Scientist: The site has a tyrosine that sits on a loop just past an aspartate and next to a phenylalanine, with helices on either side. It belongs to our target, a DUF3310 domain-containing protein, and the binder is a nanobody.

Target: MERKYFEEEVLDYANNRKPKSWRVGQAVFNYIDNQYGVARDVQFKDNVDCFYDDKLIKDFLRLSYNRIRKKKGW

Starting nanobody: QVQLVESGGGLVQAGGSLRLSCAASGIISGIRIMGWYRQAPGKERELVAGIELDYGITYYADSVKGRFTISRDNAKNTVYLQMNSLKPEDTAVYYCAAREAGKGTPNYWGQGTQVTVSS

Predicted starting complex, target first:
Amino acid sequence: MERKYFEEEVLDYANNRKPKSWRVGQAVFNYIDNQYGVARDVQFKDNVDCFYDDKLIKDFLRLSYNRIRKKKGW
Amino acid sequence: QVQLVESGGGLVQAGGSLRLSCAASGIISGIRIMGWYRQAPGKERELVAGIELDYGITYYADSVKGRFTISRDNAKNTVYLQMNSLKPEDTAVYYCAAREAGKGTPNYWGQGTQVTVSS
């Protein structure tokens, strides 16, 4: 899967379908963790934590995509 | 400034258990993640377990999942690593580390505590 389609999938959820009480960065984190299982690797190994800071969403998406590529062979 | 002090290391037989403690002191209000790293001689330091302090999100390396548990004392600035079913491969110096949010590497490290697992 190309990065742009991955990012579109995640951001569609985070901007349009997330629970009202979540910040966008929390929604990005939780979606990626639930669907791809790499969010905690990015949080703890790469030290990029969009769950806490929405300014980190772009970096979190990039690092998540890279880890998913390796895991799934994209 | 943050100081991290580890304790609880030692020598244990394979299959045994140890509990490591890491006490944090100083200006700790900015710390969001604490964790345990380990380093065996001639190997790179590796993240073993971590805990995010506001929401309680935990992380475990695949090699320790189901055997190690990271936890936090709500009343103290102390993080624990319960290590069960220990193997000789777990032998290493274990380091406590702490990070502020948005930092690329841990800001603060302890001196380390030796864990030795004999067969």
């Amino acid at each position: 899967m190309e990065r742009k389609y991955f990012e579109e999938e995640v951001l569609d959820y985070a901007n349009n379908r997330k629970p009202k009480s979540w910040r966008v960065g929390q929604a990005v984190f939780n979606y990626i963790d639930n669907q791809y299982g790499v969010a905690r690797d990015v949080q703890f190994k790469d030290n990029v934590d969009c769950f806490y800071d929405d300014k980190l969403i772009k970096d979190f998406l990039r690092l998540s995509y890279n880890r998913i590529r390796k895991k799934k062979g994209w | 400034q943050v100081q991290l002090v580890e304790s609880g290391g030692g020598l244990v037989q394979a299959g045994g258990s140890l509990r490591l403690s890491c006490a944090a002191s100083g200006i700790i209000s900015g710390i969001r993640i604490m964790g345990w790293y380990r380093q065996a001689p001639g190997k790179e330091r590796e993240l073993v377990a971590g805990i995010e302090l506001d929401y309680g999100i935990t992380y475990y390396a695949d090699s320790v999942k189901g055997r190690f548990t990271i936890s936090r004392d709500n009343a103290k600035n102390t993080v624990y690593l319960q290590m069960n079913s220990l193997k000789p491969e777990d032998t290493a110096v274990y380091y406590c580390a702490a990070r502020e949010a948005g930092k690329g590497t841990p800001n603060y490290w302890g001196q380390g505590t030796q864990v030795t697992v004999s067969s």

Colleague: Every structure and outcome here is computed, with no lab measurement behind it. Numbering is sequential along each chain, rather than by an antibody scheme. That target tyrosine is Tyr52, initially met by the nanobody's Arg32 and Ala101. The nanobody's Tyr59 lies along a target helix, against Arg40, Asp41, Phe44 and Lys45.

Scientist: Take a nanobody mutant with aspartate in place of Glu52 and proline in place of Ala101. Would that raise or lower binding?

Colleague: Raise it greatly, by prediction, so this becomes the running best. In CDR2, Glu52 only grazes target Gln43 and Phe44, whereas the shorter aspartate rests against target Tyr52 and hydrogen-bonds to it. In CDR3, proline keeps alanine's contact with that tyrosine, and neighboring Gly102 gains a backbone hydrogen bond to target Asp49. Proline may steady the loop, but the mutations share the credit.

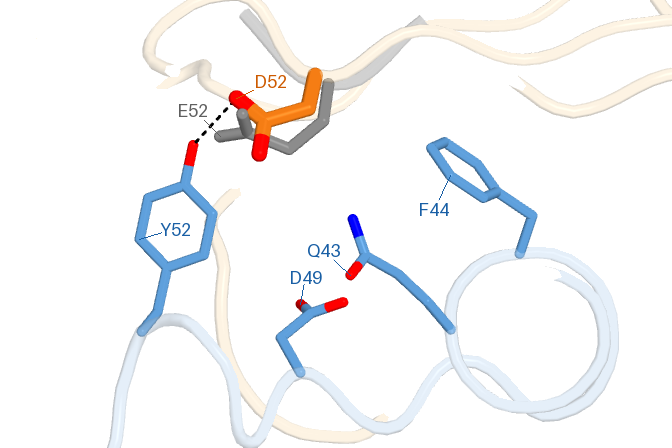
Aspartate in place of Glu52 near target Gln43, Phe44, Asp49 and Tyr52, with the old side chain gray, the new one orange and target residues blue. In every panel, a dashed line is a polar contact in that particular model; the description keeps to bonds found in a majority of the models.

Scientist: Does recognition improve with isoleucine in place of Thr58, serine in place of Lys103 and proline in place of Gly104?

Colleague: No, predicted recognition worsens sharply. Position 58 keeps its backbone hydrogen bond to target Arg40, but serine gives up lysine's salt bridge with target Asp59 and its contact with Leu56. Proline, which lacks an amide hydrogen, still bonds to target Asn47, though no longer backbone to backbone. I suspect the CDR3 mutations.

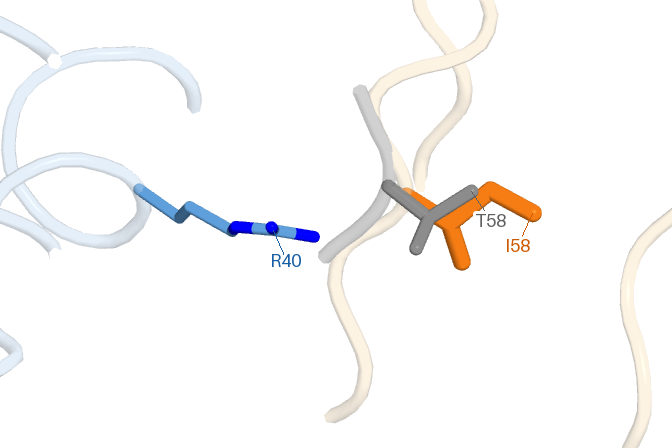
Isoleucine in place of Thr58, beside target Arg40.

Scientist: Are aspartate in place of Ile51 and histidine in place of Pro101 likely to strengthen binding?

Colleague: No, they are expected to weaken it badly. No reliable binding arrangement emerges, so contacts cannot say why. Position 51 usually faces a nanobody's core, where a charge is costly, and histidine may fit poorly where proline meets target Tyr52.

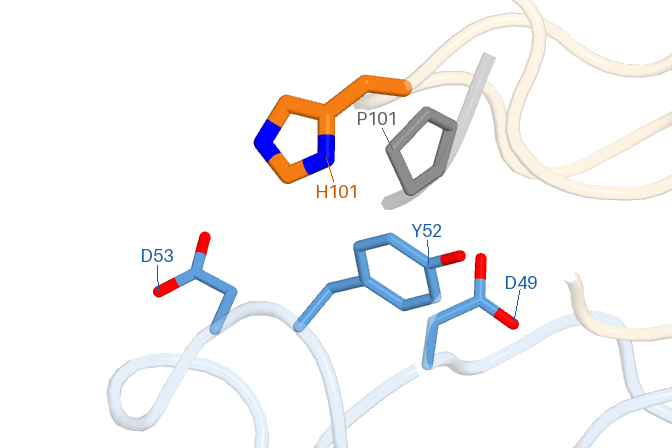
Histidine in place of Pro101, laid onto the earlier design's pose near target Asp49, Tyr52 and Asp53.

Scientist: Do tyrosine in place of Ile51 and histidine in place of Gly102 weaken or strengthen the grip?

Colleague: They weaken the modelled grip severely, and the placement is again uncertain. Ile51 only brushes target Phe44, but Gly102 bonds through its backbone to target Asp49. Such a close approach may leave no room for a ring.

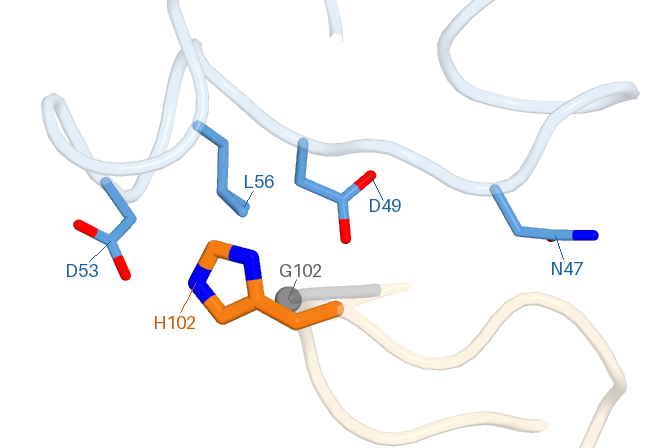
Histidine in place of Gly102, laid onto the earlier design's pose near target Asn47, Asp49, Asp53 and Leu56.

Scientist: Is binding unchanged with lysine in place of Arg32, serine in place of Asp52 and arginine in place of Ile57?

Colleague: No, predicted binding falls a long way. Lys32 still meets target Tyr52, but serine loses the hydrogen bond to it. Arg57 gains one to target Asn30, yet abandons Phe51 and brings positive charge close to Arg40. That aromatic patch plausibly prefers a nonpolar partner.

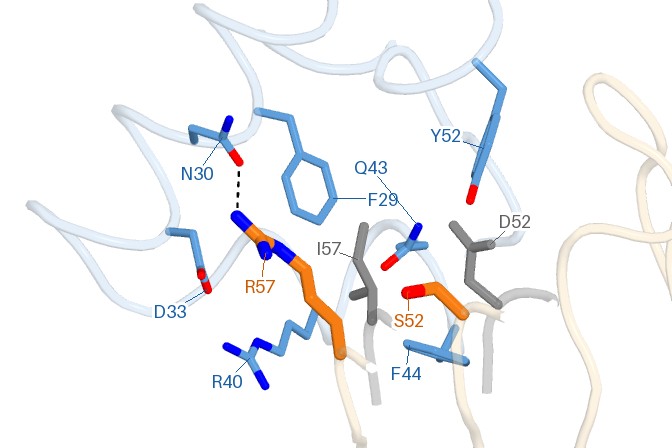
Arginine in place of Ile57 and serine in place of Asp52, with target Phe29, Asn30, Arg40 and Tyr52.

Scientist: Would isoleucine in place of Thr58, serine in place of Gly102 and proline in place of Gly104 raise or lower binding?

Colleague: Lower it heavily, the predictions say. Position 58 again holds target Arg40. However, Ser102 loses glycine's bonds to target Asp49, Pro104 loses the backbone pairing with target Asn47, and the nanobody's Arg99 loses its salt bridge to Asp49. Glycine's conformational freedom may let CDR3 follow this target loop.

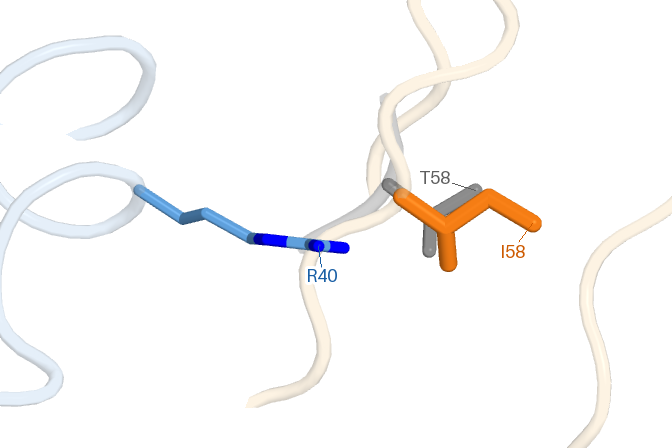
Isoleucine in place of Thr58, shown with target Arg40.

Scientist: Does tyrosine in place of Asn107 improve recognition?

Colleague: Yes, predicted recognition improves, and the mutation joins the running best. The asparagine in CDR3 has no lasting target contact, while tyrosine lightly touches target Phe44 and Asn47. The nanobody's Lys103 also settles against target Asp59, though its Ile33 and Arg99 lose some interactions. These modest shifts only partly explain the gain.

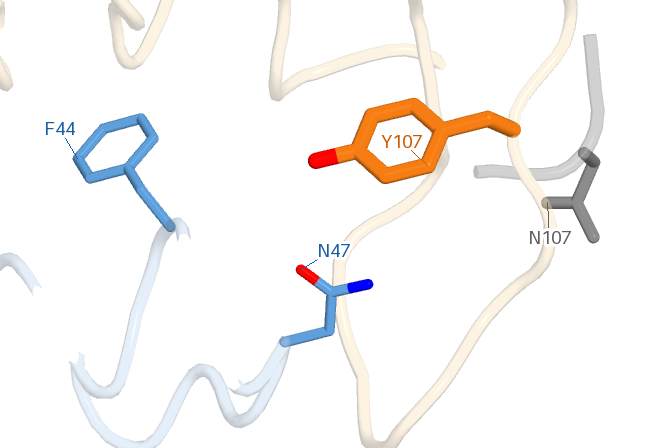
Tyrosine in place of Asn107, near target Phe44 and Asn47.

Scientist: Are valine in place of Ile51, serine in place of Tyr59 and histidine in place of Arg99 likely to strengthen binding?

Colleague: No, much weaker binding is predicted, with no dependable docking. Valine is a mild substitution, but serine removes the ring lying along the target helix. Histidine, shorter and mostly neutral, is unlikely to reproduce arginine's salt bridge with target Asp49 or its bond to the Gln43 backbone. Either could matter.

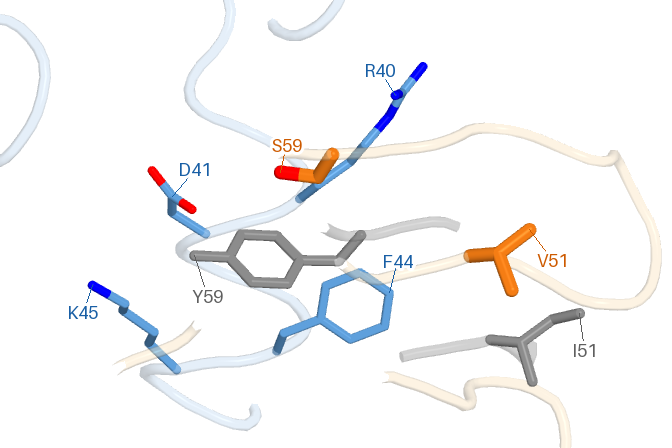
Serine in place of Tyr59 and valine in place of Ile51, with target Arg40, Asp41, Phe44 and Lys45.

Scientist: Does lysine in place of Glu100 weaken or strengthen the grip?

Colleague: Neither; the computed grip is essentially unchanged, so the running best keeps glutamate. Both side chains only skim target Asp49, which suggests that charge here matters little.

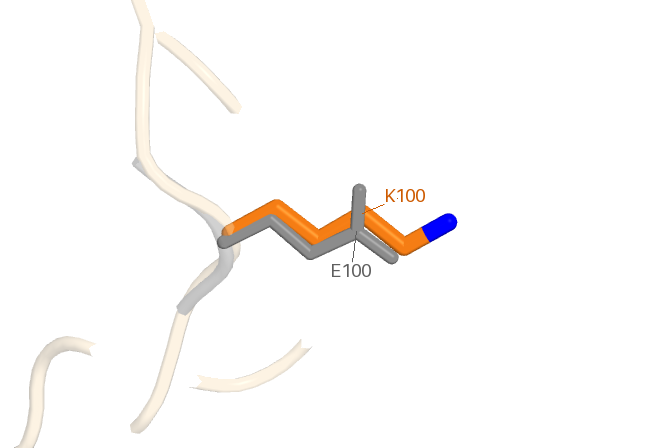
Lysine in place of Glu100, with no target residue close enough to draw.

Scientist: Do isoleucine in place of Asp54 and methionine in place of Ile57 leave binding unchanged?

Colleague: No, predicted binding goes down. Isoleucine cannot make Asp54's hydrogen bond to target Tyr52 and hardly reaches the ring. Methionine keeps target Phe29, Arg40 and Phe51 but loses Phe44. CDR3 also loosens around target Asp49, so blame is hard to assign.

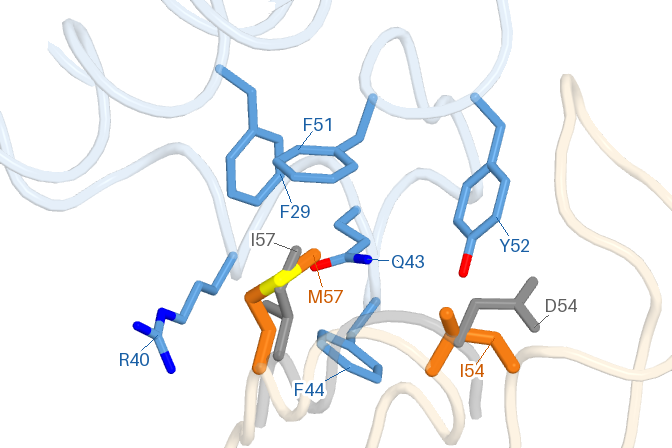
Methionine in place of Ile57 and isoleucine in place of Asp54, with target Phe29, Phe44, Phe51 and Tyr52.

Scientist: Would lysine in place of Arg32, methionine in place of Ile57 and isoleucine in place of Thr58 raise or lower binding?

Colleague: Raise it, according to the predictions, and all three enter the running best. Lys32 keeps target Tyr52, and Ile58 keeps the backbone bond to target Arg40. Flexible, nonpolar Met57 trades Arg40 for Gln43 while contacting target Phe29, Phe44 and Phe51, and the nanobody's Asp52 gains a hydrogen bond to Gln43. Each mutation appears in an earlier, poorer mutant, so a combination's result need not describe its members.

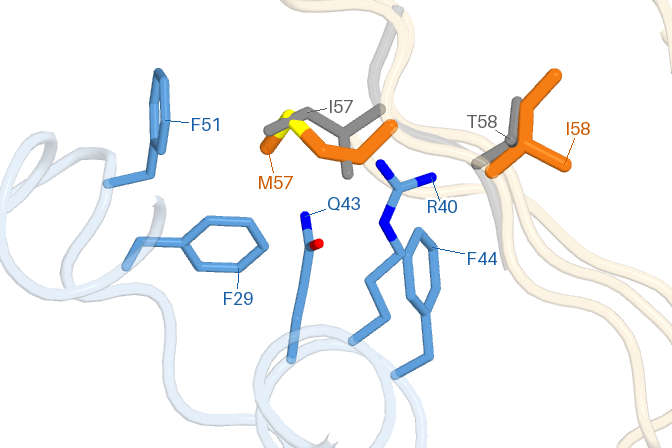
Methionine in place of Ile57 and isoleucine in place of Thr58, with target Phe29, Arg40, Gln43, Phe44 and Phe51.

Scientist: Does recognition improve with threonine in place of Asp52, glutamate in place of Tyr59 and alanine in place of Gly102?

Colleague: No, modelled recognition is far worse. Threonine loses the hydrogen bonds to target Gln43 and Tyr52. Glutamate covers less of the helix and puts negative charge near target Asp41. Even with a side chain as small as alanine's, position 102 loses its bonds to target Asp49, although the effects cannot be separated.

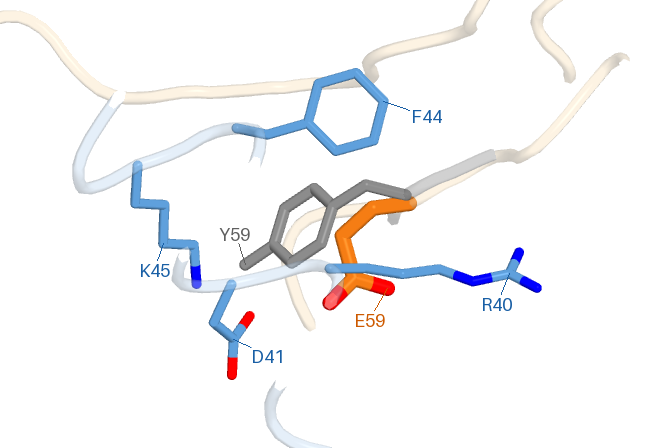
Glutamate in place of Tyr59, with target Arg40, Asp41, Phe44 and Lys45.

Scientist: Are serine in place of Tyr55 and alanine in place of Tyr59 likely to strengthen binding?

Colleague: No, they are predicted to weaken it considerably. Ser55 keeps target Phe51 but loses Tyr52, and Ala59 no longer reaches target Asp41 or Lys45. The nanobody's framework gains contacts with the helix, but these apparently cannot replace the broad aromatic surfaces.

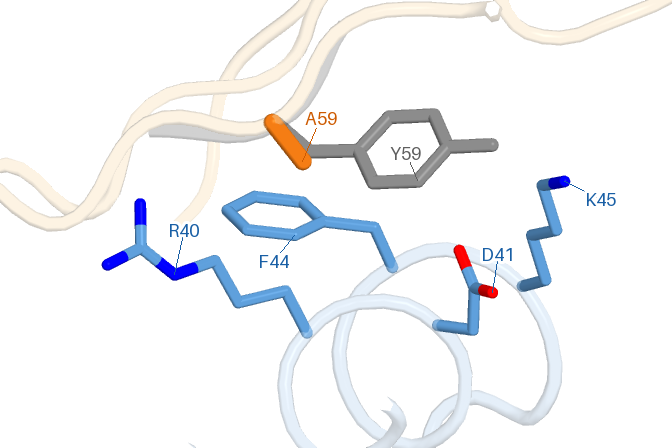
Alanine in place of Tyr59, with target Arg40, Asp41, Phe44 and Lys45.

Scientist: Does aspartate in place of Glu100 weaken or strengthen the grip?

Colleague: It weakens the predicted grip greatly. Losing a faint contact with target Asp49 hardly explains that, but the nanobody's Arg99 also loses its salt bridge, and its Asp54 and Met57 slip from target Tyr52 and Phe44. Since long-chained lysine is tolerated, the short aspartate may alter the loop's shape.

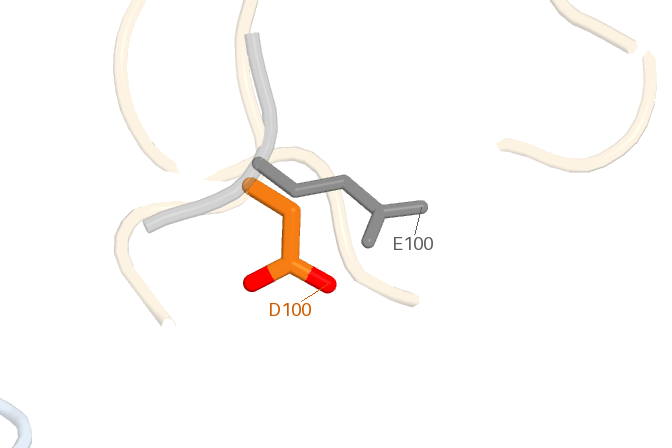
Aspartate in place of Glu100, with no target residue near enough to show.

Scientist: Is binding unchanged with glutamate in place of Asp52 and serine in place of Lys103?

Colleague: No, computed binding drops steeply. Glutamate still bonds to target Tyr52 but not Gln43, and the nanobody's Asp54 and Met57 lose contacts, perhaps because of its extra length. Serine touches target Leu56 but cannot form a salt bridge with Asp59. Escaping lysine's likely repulsion from target Arg62 does not rescue the pair.

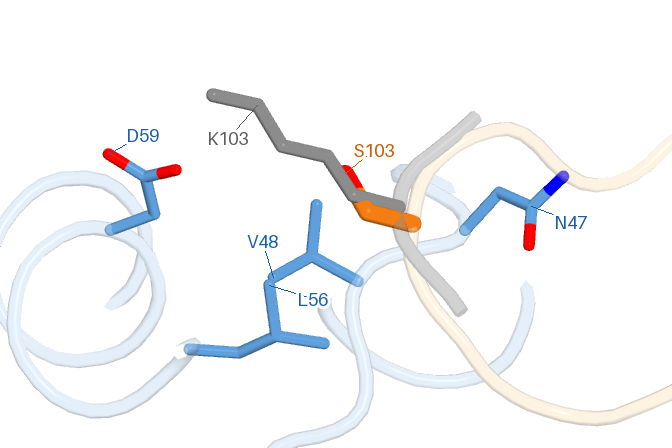
Serine in place of Lys103, with target Asn47, Val48, Leu56 and Asp59.

Scientist: Would leucine in place of Tyr55 and aspartate in place of Met57 raise or lower binding?

Colleague: Lower it substantially, by prediction. Leucine keeps target Phe51 and exchanges Tyr52 for Phe29. Aspartate contacts only target Arg40, leaving the phenylalanines that methionine covers. Like arginine before it, a charged side chain seems ill suited to this patch.

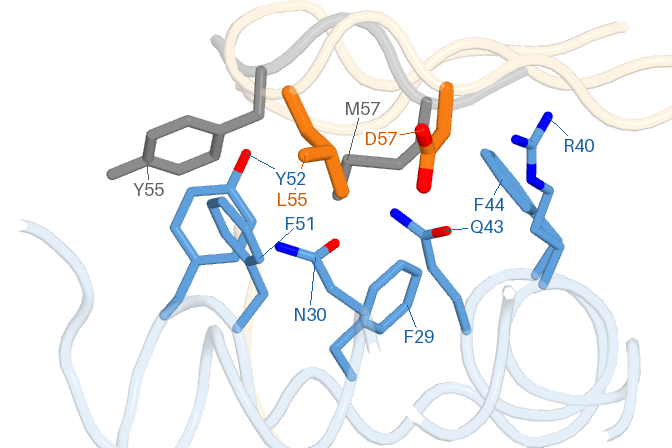
Aspartate in place of Met57 and leucine in place of Tyr55, with target Phe29, Arg40, Phe44, Phe51 and Tyr52.

Scientist: Do arginine in place of Gly50 and tryptophan in place of Tyr55 improve recognition?

Colleague: No, predicted recognition is much poorer, and no trustworthy complex emerges. Gly50 just grazes target Phe44, so arginine might crowd that ring. Tryptophan could also be too large beside target Phe51 and Tyr52, but both ideas are guesses.

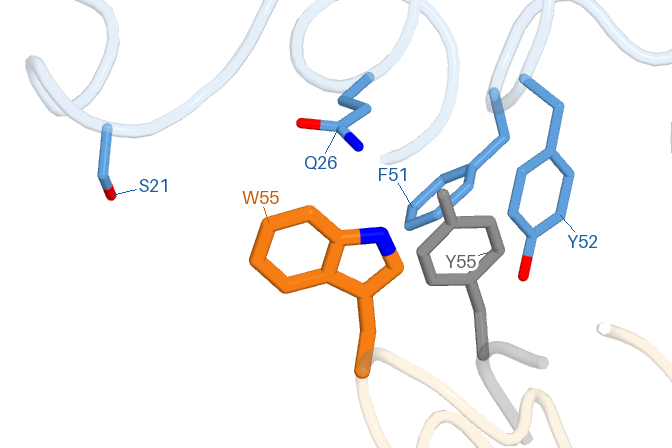
Tryptophan in place of Tyr55, with target Ser21, Gln26, Phe51 and Tyr52.

Scientist: Are phenylalanine in place of Ile33, leucine in place of Gly50 and histidine in place of Tyr59 likely to strengthen binding?

Colleague: No, far weaker binding is expected, and the arrangement is unresolved. All three original residues border target Phe44. Enlarging two may fill the space it needs, while histidine offers the helix a smaller ring.

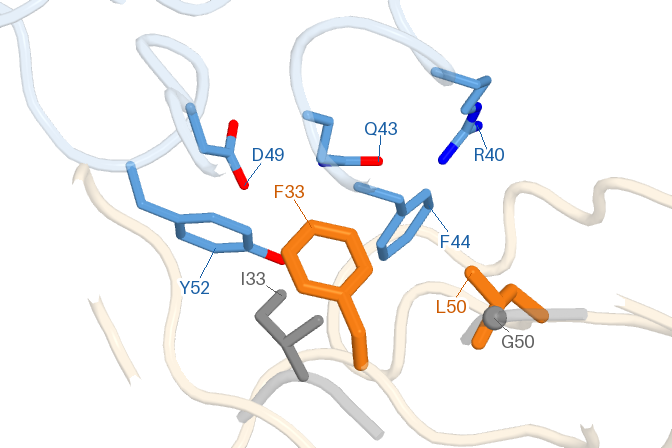
Phenylalanine in place of Ile33 and leucine in place of Gly50, with target Gln43, Phe44 and Tyr52.

Scientist: Do arginine in place of Gly50, methionine in place of Gly102 and serine in place of Gly104 weaken or strengthen the grip?

Colleague: They weaken the modelled grip drastically, leaving no credible placement to inspect. Each adds a side chain where glycine approaches the target, at Phe44, Asp49 and Asn47 respectively, so crowding or backbone strain is plausible.

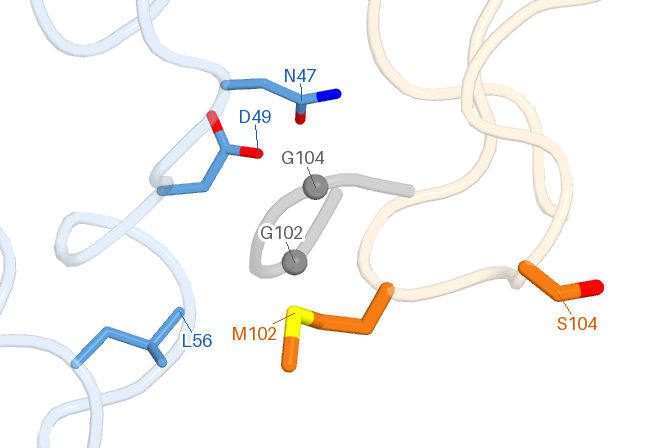
Methionine in place of Gly102 and serine in place of Gly104, laid onto the earlier design's pose near target Asn47, Asp49 and Leu56.

Scientist: Which design is best overall?

Colleague: The one carrying Lys32, Asp52, Met57, Ile58, Pro101 and Tyr107. It is predicted to bind far better than the start, with a confidently modelled interface.

Final nanobody: QVQLVESGGGLVQAGGSLRLSCAASGIISGIKIMGWYRQAPGKERELVAGIDLDYGMIYYADSVKGRFTISRDNAKNTVYLQMNSLKPEDTAVYYCAAREPGKGTPYYWGQGTQVTVSS

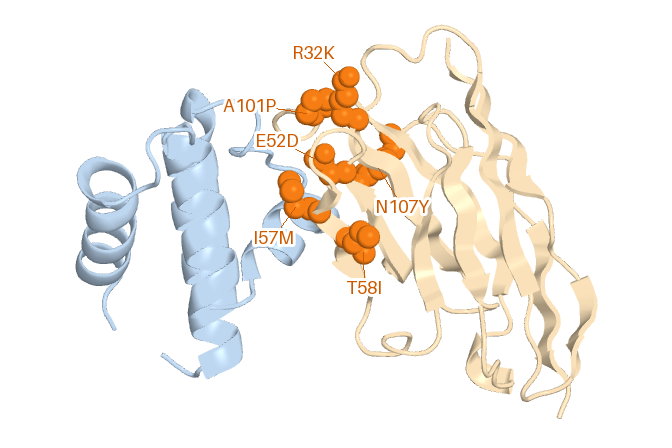
The whole final complex, with the target pale blue, the binder pale orange and side chains that differ from the start as orange spheres.

Scientist: So what does this target want from a binder?

Colleague: The predictions favor surrounding target Tyr52 with the binder's Lys32, Asp54, Tyr55 and Pro101, plus a short hydrogen-bonding aspartate at binder position 52. The target's phenylalanines suit a nonpolar side chain at binder position 57, and its helix suits a broad tyrosine at 59. In CDR3, they favor Arg99 and Lys103 opposite target Asp49 and Asp59, glycines at 102 and 104 for backbone pairing, and tyrosine at 107.

They argue against charge at binder position 57, bulk at 50, smaller residues at 55 and 59, aspartate at 100 and replacing those CDR3 glycines. Only positions 100 and 107 are mutated alone, so the other preferences are inferred from combinations.